# Shaping a helical minibinder against an Arthrobacter DUF7793 protein

The starting design is a 92-residue helical minibinder, and its target is a DUF7793 domain-containing protein from Arthrobacter. Nothing here has been tested at the bench: every structure and every effect on binding is computed.

Target sequence: MSNQDRVVPDFDLEPDFIVERIDLCVIRVSPTRHVAVTEEHALAILERSFQLTGHRPYVMLIDMGLVNDVSPTARRVLMSARHIRAAAMLGRTPMDRMLAAPYEDAVYPAKYFTDKQTAGQWLKLIHDLVCEDPIEHTISLTVDLEPLKAWPRPRRTRY

Starting design: MKRDPKEIRKFLKELAIAIIQQIKNLNPEPIEVLRNLVKAFKKISSGSSSSPSARKEFLDELRNILKVMGGELDDELKAAIENVIDYFEDDA

Predicted starting complex, target first:
């Protein structure tokens, strides 16, 4: 009997990416060489990030500098990640910004930066808002302005 | 007020996040204004009983956001901020 039906490919993230926890709930993801990001990369990054934070939600700093491309499936995995509360994408070039732009529609706040200190300060603002909410088991936090527009106006709507 | 206090709190959090996401000028002074907004929110969310002074502080920071950096916010978000301010004032 062939055992090829049960082969599970090992995936080694480290040749392409370093994933490290740089503060209690802050993950930094850095490419170590030029890489086209695949679905396997995305899943491994998320799995490693969640492990490093002790299975807690976290904010992510992503260095885009050696990222050549992101596959559609990798993008969907990253944009829908349940445990990312915010992502700062750090880049330098127009290509970096273009690759980062779709994540502004992720299920979490995501923003492109060219300055690392500013990215860290932004991440901390969001982190302090979302990590102080222990009751919410919401899978992701998205900003949706639709409920804000429809706030009830008791007396002011009377003209 | 008709809304569940927990829903209101979530709404205020989402409003703060939307503001922070839209601000592009992140020099030290704008960052400090945003930090004050977050600090005021945390006083609301950390109290087991709602504090009127913490809510007033948060509304004051929303007004400051409109004054200092309103030009970076789109019209929809500015309207939402104004609606929140009006909602918590009796006859504003």
């Amino acid at each position: 009997m062939s055992n090829q039906d049960r082969v599970v490919p090992d995936f080694d993230l480290e040749p392409d990416f370093i994933v490290e926890r740089i503060d209690l709930c802050v993950i930094r993801v850095s490419p170590t060489r030029h890489v086209a990001v695949t679905e396997e990369h995305a899943l491994a990054i998320l799995e490693r990030s969640f492990q490093l934070t002790g299975h807690r939600p976290y904010v992510m700093l992503i260095d885009m500098g050696l990222v050549n491309d992101v596959s559609p499936t990798a993008r969907r995995v990253l944009m829908s990640a349940r445990h990312i509360r915010a992502a700062a994408m750090l880049g330098r070039t127009p290509m970096d910004r273009m690759l980062a732009a779709p994540y502004e529609d992720a299920v979490y706040p995501a923003k492109y930066f060219t300055d690392k200190q500013t990215a860290g300060q932004w991440l901390k603002l969001i982190h302090d808002l979302v990590c102080e909410d222990p009751i919410e088991h919401t899978i992701s936090l998205t900003v949706d302005l639709e409920p804000l527009k429809a706030w009830p106006r008791p007396r002011r709507t009377r003209y | 007020m008709k809304r569940d206090p927990k829903e209101i709190r979530k709404f205020l959090k989402e409003l703060a996040i939307a503001i922070i996401q839209q601000i592009k000028n992140l020099n030290p002074e704008p960052i400090e204004v945003l930090r004050n907004l977050v600090k005021a929110f945390k006083k609301i969310s950390s109290g087991s009983s709602s504090s009127p002074s913490a809510r007033k502080e948060f509304l004051d920071e929303l007004r400051n956001i409109l004054k200092v950096m309103g030009g970076e916010l789109d019209d929809e978000l500015k309207a939402a901020i104004e609606n929140v301010i009006d909602y918590f004032e009796d006859d504003a």

Below, residues numbered above 100 belong to the target and all others to the binder. The binder's first two helices lie against a target helix bearing Trp122, Leu125, Ile126 and Leu129. Lys13 and Lys42 form salt bridges with acidic residues just beyond it, while Phe11 and the fourth helix meet the target's tail around Leu148 and Trp151.

Each design alters the parent sequence, meaning the best so far, and its changes are kept only if predicted binding improves.

## The target's tail and the binder's first helix

With alanine 18 to valine and aspartate 91 to glycine, the complex is predicted to be about as tight as with the parent sequence. Ala18, in the first helix, only grazes Val143 and Leu145, and valine finds no lasting partner as the pose shifts. Position 91 makes no steady contact either way.

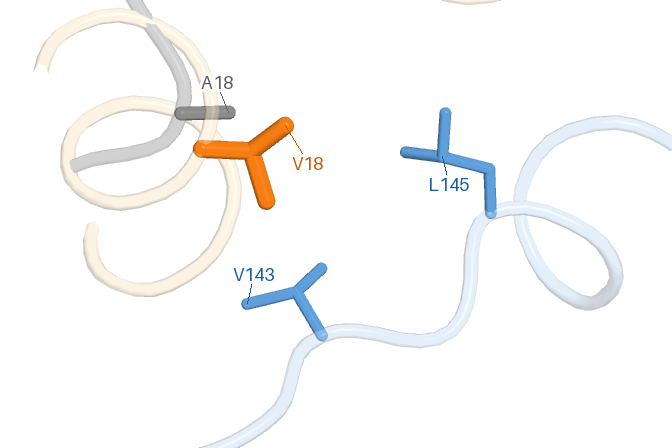
Alanine 18 to valine near target Val143 and Leu145, with the old side chain gray, the new one orange and target residues blue. In every panel, a dashed line is a polar contact in that particular model; some don't hold up in repeat predictions, and the text doesn't count them.

According to the prediction, changing phenylalanine 11 to leucine and aspartate 86 to arginine makes little difference to binding. Leucine gives up the ring's contacts with Pro147, Leu148 and Trp151, and position 86 stays off the interface. In the shifted pose Tyr87 also leaves Trp151, while Ile17 gains Val130. The tail contacts seem dispensable, or at least replaceable.

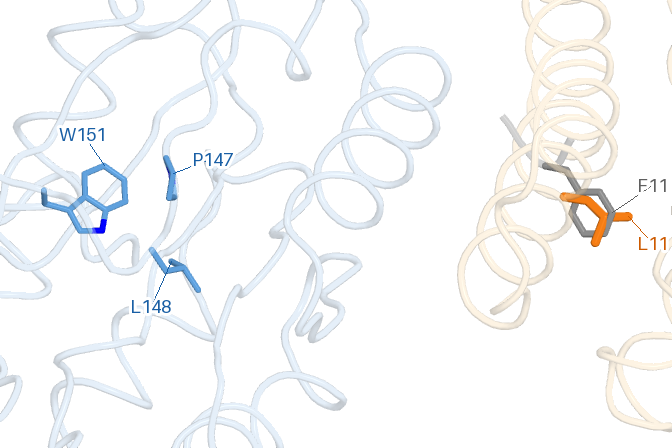
Phenylalanine 11 to leucine, with target Pro147, Leu148 and Trp151.

Under arginine 3 to glutamate and leucine 77 to phenylalanine, modelled affinity moves downward. Position 3 has no steady partner in either form. Phe77, in the fourth helix, rests against Leu145 and Leu148 where leucine only brushed Leu145, but Ile20 loses its packing against Trp122. That may be a poor trade.

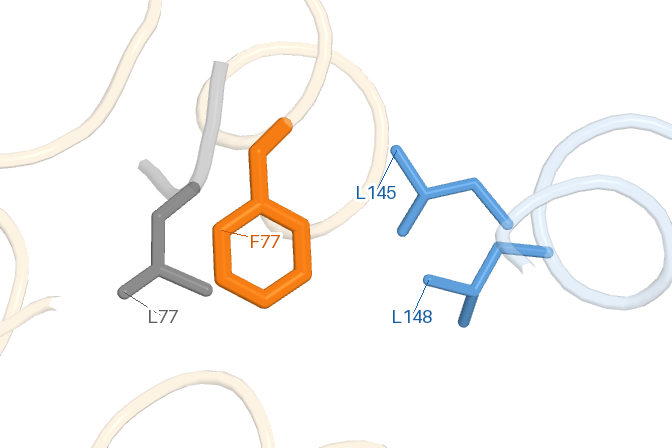
Leucine 77 to phenylalanine, with target Leu145 and Leu148.

With lysine 13 to histidine, glutamine 21 to arginine and arginine 35 to histidine in place, predicted binding falls sharply. No reliable pose emerges. In the parent sequence, Lys13 lies against Leu129 and pairs with Asp133 and Glu136, Gln21 rests on Pro109, and Arg35 skims Leu125. Histidine, shorter and mostly uncharged, would struggle to keep Lys13's salt bridges, though any of the changes could be responsible.

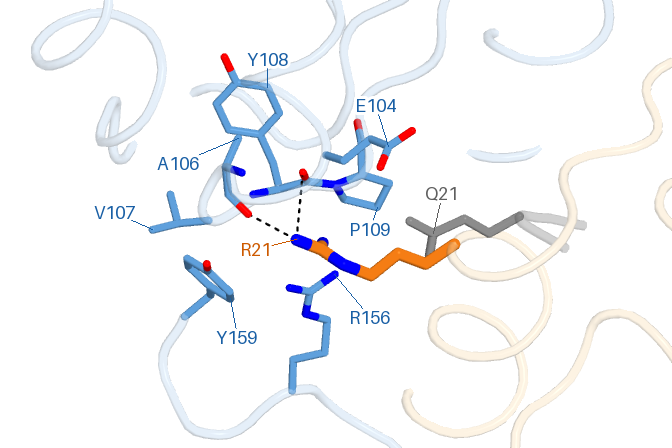
Glutamine 21 to arginine, with target residues including Val107, Tyr108 and Pro109.

The design carrying isoleucine 8 to valine and aspartate 91 to glutamate is expected to bind about as tightly as the parent sequence. Val8 settles against Trp151, which isoleucine hardly reached, and Glu91 remains unengaged. Asp90 gains a salt bridge with Arg156, yet these extra tail contacts bring no evident benefit.

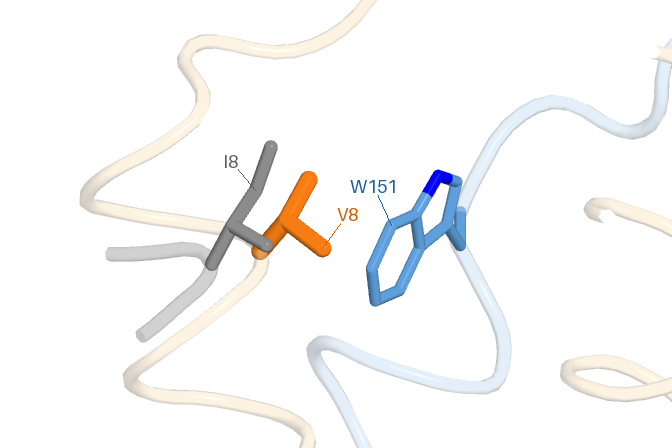
Isoleucine 8 to valine, with target Trp151.

Changing phenylalanine 11 to glutamine and glutamate 76 to phenylalanine gives much the same predicted binding. Gln11 keeps Pro147 and Trp151 but loses Leu148, and Phe76 lies against Lys149 without glutamate's salt bridge. Elsewhere, Arg3 and Leu12 pick up tail contacts and Val38 leaves Leu125. Again, the tail appears to tolerate quite different chemistry.

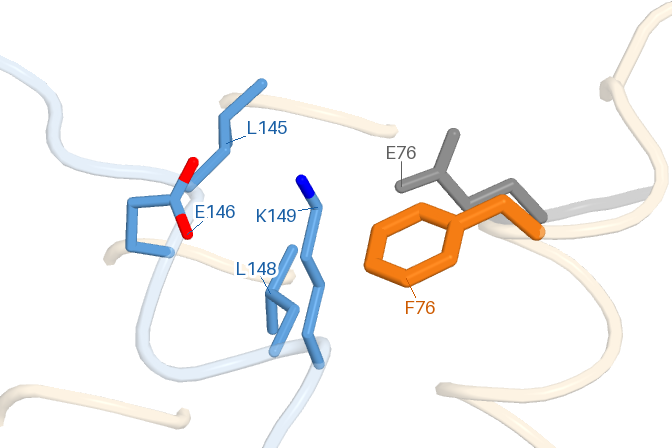
Glutamate 76 to phenylalanine, with target Leu145, Glu146, Leu148 and Lys149.

Under arginine 3 to glutamine, leucine 15 to glutamate and leucine 77 to alanine, computed affinity drops steeply. The complex cannot be placed with confidence. Arg3 had no steady partner, and Leu15 and Leu77 only brushed Leu148 and Leu145, so lost contacts explain little. Those leucines may instead support the binder's own fold, which a charge or a cavity could disturb.

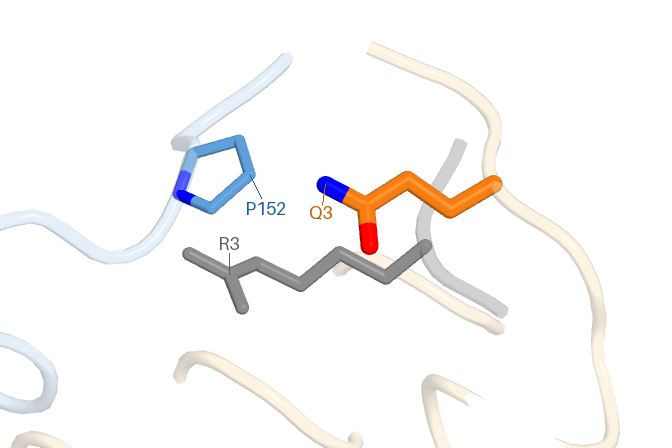
Arginine 3 to glutamine near target Pro152, with the variant laid onto the parent sequence's pose.

## The target's helix and its flanks

With isoleucine 20 to leucine and lysine 42 to arginine, predicted binding rises. Leu20 keeps its backbone hydrogen bond to Trp122 and its packing on Leu125 and Ile126, but trades packing on Trp122 for Leu129. Lys42's salt bridge with Glu132 gives way to hydrogen bonds from Arg42 to the backbone of Asp128 and Cys131. Arginine suits this spot, since helix ends typically expose carbonyl oxygens.

As the pose shifts, Gln21 bonds to the Ala110 backbone, Val38 reaches Asp128 and Phe11 leaves Leu148. Neither change can be credited alone, and both enter the parent sequence.

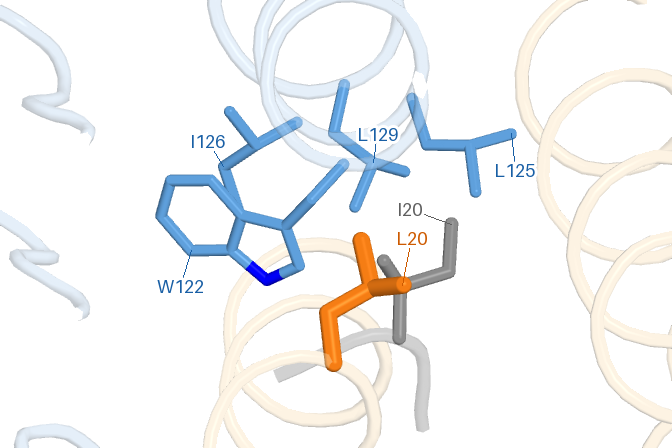
Isoleucine 20 to leucine, with target Trp122, Leu125, Ile126 and Leu129.

With isoleucine 8 to valine, arginine 9 to threonine and serine 46 to alanine, the modelled complex is about as tight as before. The pose shifts, position 8 loses a faint touch on Leu141, and position 9 no longer rests on Ile139. Position 46 has no steady partner either way. These peripheral contacts seem to matter little.

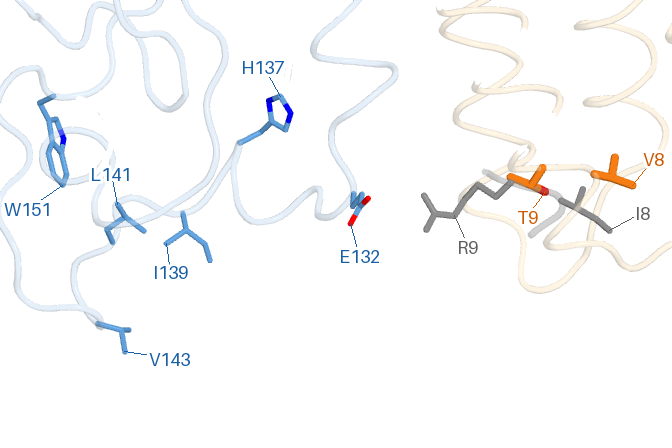
Arginine 9 to threonine and isoleucine 8 to valine, with target residues including Ile139 and Leu141.

According to the prediction, the design with isoleucine 31 to valine and aspartate 60 to lysine binds better than the parent sequence. The smaller Val31, in the second helix, withdraws to the edge of Gln121, and position 60, in the third, stays off the interface. These contacts do not explain the gain, although the pose does shift. Both changes are carried forward, and in this new parent sequence Arg9 and Lys13 each pair with Glu132.

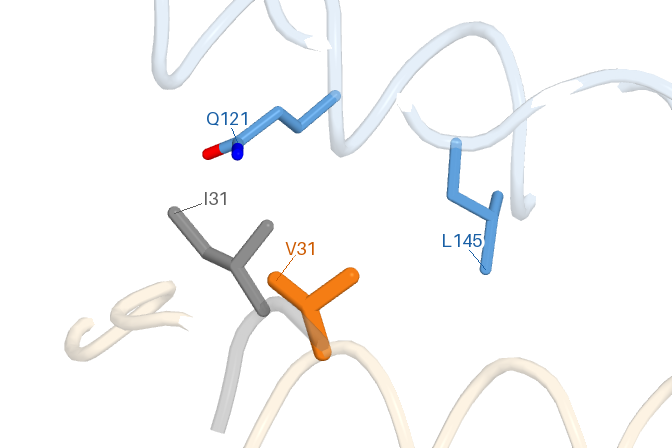
Isoleucine 31 to valine, with target Gln121 and Leu145.

Under serine 45 to arginine and serine 50 to alanine, expected affinity hardly moves. Neither serine had a steady partner. Arg45 reaches from the second helix to bond with the Leu129 backbone and lie against Glu132, while Ala50 stays unengaged. A new hydrogen bond need not pay, perhaps because its partners must first shed water.

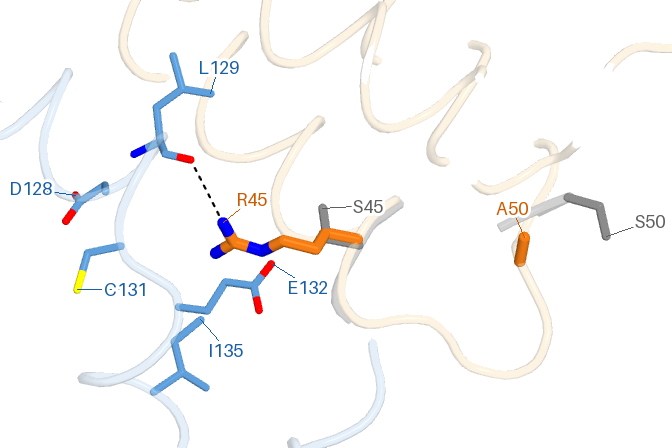
Serine 45 to arginine and serine 50 to alanine, with target residues including Leu129, Cys131 and Glu132, and the old binder laid onto the new pose.

With arginine 9 to leucine and lysine 13 to asparagine, computed binding falls. Both positions lose their salt bridges with Glu132, and the pose shifts. Leu9 finds no partner, while Asn13 swaps packing on Val130 for a hydrogen bond to the Leu129 backbone. This acidic edge appears to favor positive charge.

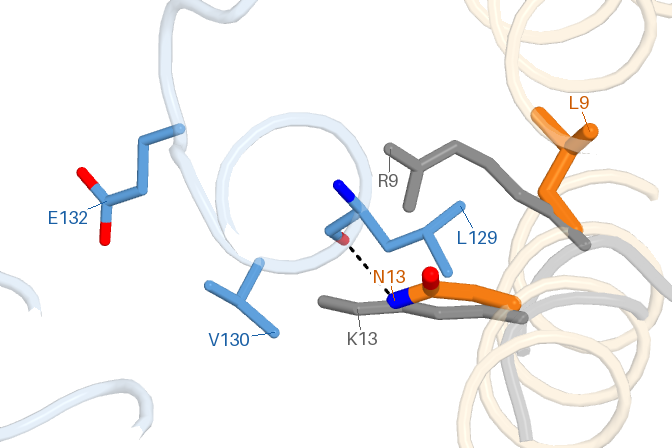
Lysine 13 to asparagine and arginine 9 to leucine, with target Leu129, Val130 and Glu132.

With arginine 9 to lysine and leucine 34 to phenylalanine, the complex is predicted to be far less tight than with the parent sequence. Lys9 keeps the charge but not the salt bridge to Glu132. Phe34 extends from Leu125 onto Leu129, while Phe41 loses Leu129 in the shifted pose. The new ring may crowd its neighbor, though the two changes cannot be separated.

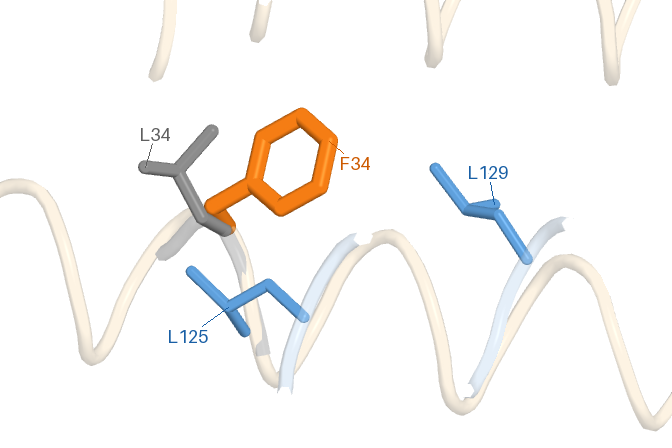
Leucine 34 to phenylalanine, with target Leu125 and Leu129.

Changing arginine 9 to glutamine and leucine 20 to phenylalanine worsens predicted binding. Position 9 again loses Glu132. Phe20 keeps leucine's contacts and adds Leu129, but the pose shifts: Ile17 leaves Ile126 and Leu34 leaves Leu125, which Arg35 now meets. Either the lost salt bridge or the added bulk could be the cost.

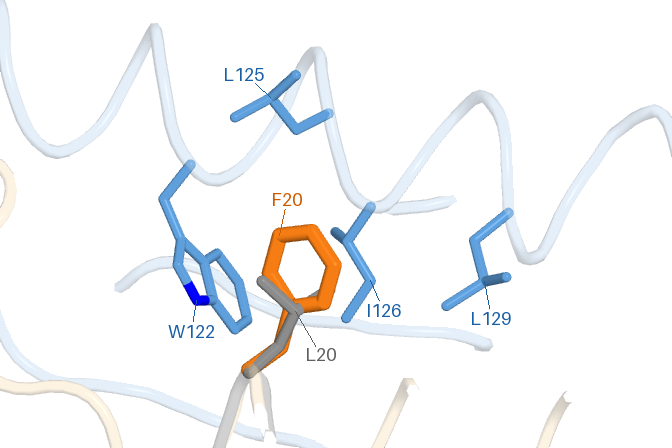
Leucine 20 to phenylalanine, with target Trp122, Leu125, Ile126 and Leu129, and the old binder laid onto the new pose.

## Around Trp122, Leu129 and the neighboring strand

Under alanine 16 to methionine, leucine 26 to histidine and valine 38 to alanine, modelled affinity plunges. No dependable pose is found. In the parent sequence, Ala16 sits against Leu129, Val38 against Asp128, and Leu26, in the loop after the first helix, against Thr118 and Trp122. Crowding at 16, polarity at 26 or a gap at 38 could each contribute.

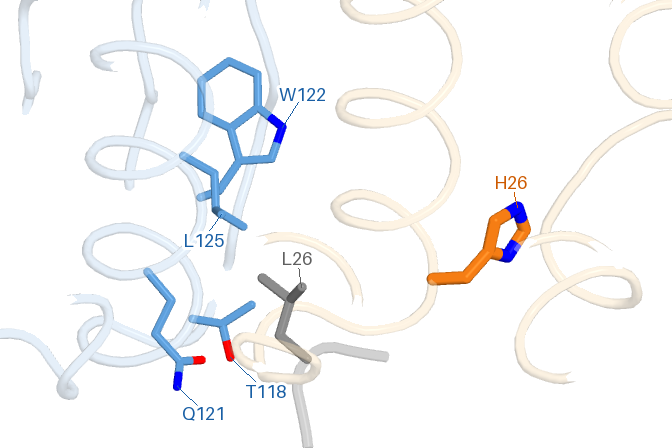
Leucine 26 to histidine near target Thr118, Gln121, Trp122 and Leu125, with the variant laid onto the parent sequence's pose.

With glutamine 21 to isoleucine, isoleucine 23 to tyrosine and phenylalanine 41 to isoleucine, predicted binding falls a long way. Ile21 retains Pro109 and the backbone bond to Lys111 but cannot hydrogen-bond to the Ala110 backbone. Tyr23 only grazes Lys111, as isoleucine did, and Ile41 still meets Leu129. The pose shifts, bringing Arg3 and Phe11 onto the tail. These modest differences do not account for so large a loss.

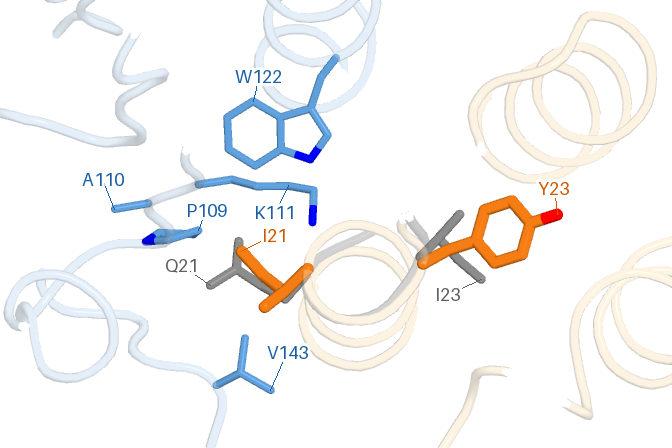
Glutamine 21 to isoleucine and isoleucine 23 to tyrosine, with target residues including Pro109, Ala110 and Lys111, and the old binder laid onto the new pose.

The design with alanine 16 to valine and leucine 26 to asparagine is expected to bind much less tightly than the parent sequence. Val16 still touches Leu129, but polar Asn26 abandons Thr118 and Trp122. In the shifted pose Ile17 loses Ile126 and Val38 loses Asp128, despite new contacts for Phe11, Glu14 and Asn25. Both designs that enlarge position 16 and make position 26 polar fare badly, so at least one of these positions is probably sensitive.

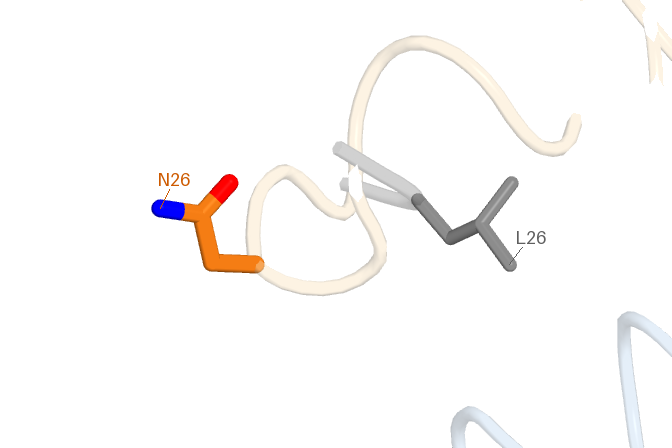
Leucine 26 to asparagine, with the old binder laid onto the new pose and no target residue close enough to draw.

According to the prediction, glutamine 21 to methionine, valine 38 to isoleucine and serine 45 to arginine together improve binding over the parent sequence. Met21 keeps Pro109 and the backbone bond to Lys111, so the lost bond to Ala110 seems expendable. Ile38 adds Leu125 and Leu129 to valine's contact with Asp128. Arg45 bonds to the backbone of Leu129 and Cys131, where serine had no partner. Since Arg45 brought no clear gain earlier, the fuller hydrophobic packing is a plausible contributor. All three changes are kept.

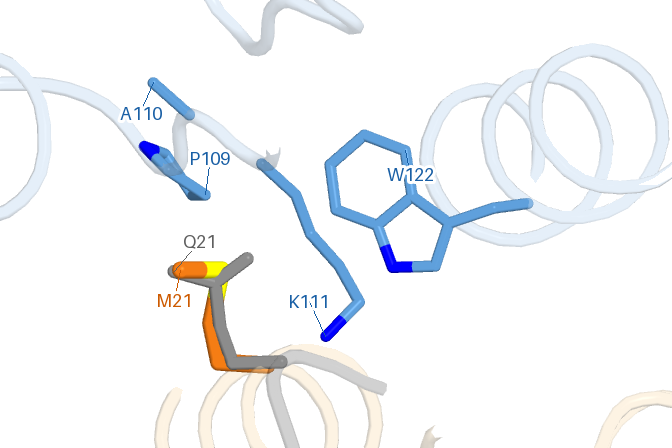
Glutamine 21 to methionine, with target Pro109, Ala110, Lys111 and Trp122.

## What the target asks of a binder

That design is the best overall, with a confidently modelled interface and far better predicted binding than the starting design. It carries Leu20, Met21, Val31, Ile38, Arg42, Arg45 and Lys60.

Final sequence: MKRDPKEIRKFLKELAIAILMQIKNLNPEPVEVLRNLIKAFRKIRSGSSSSPSARKEFLKELRNILKVMGGELDDELKAAIENVIDYFEDDA

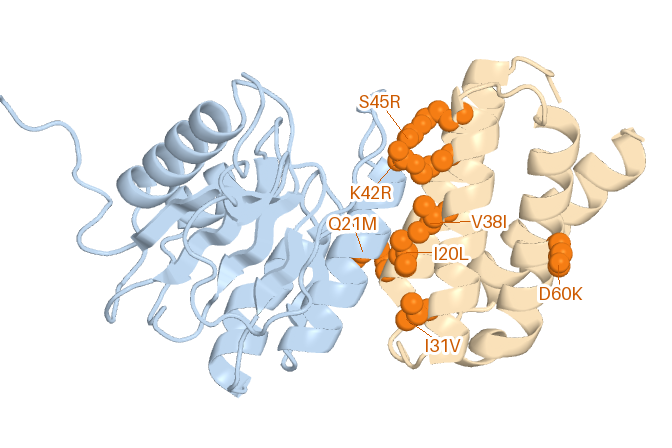
The final complex, with the target pale blue, the binder pale orange and side chains that differ from the start as orange spheres.

The predictions favor close hydrophobic cover of the target helix from Trp122 to Val130: a small residue at binder position 16, aliphatic side chains at 17, 20, 26, 34 and 38, and phenylalanine at 41. Beside it, methionine 21 rests on Pro109, and the backbone at 21 and 23 bonds to Lys111. At the helix's end they favor positive charge, with lysine 13 pairing with Glu132 and arginines 42 and 45 bonding to the target backbone. Arginine 9 may help too, although its salt bridge is absent from the final interface.

The warnings all come from combined changes. The predictions disfavor aromatic rings at 20 or 34, extra bulk at 16, polarity at 26, loss of charge at 13, and a charged or small residue in place of leucines 15 and 77. They offer little reward for added contacts with the target's tail.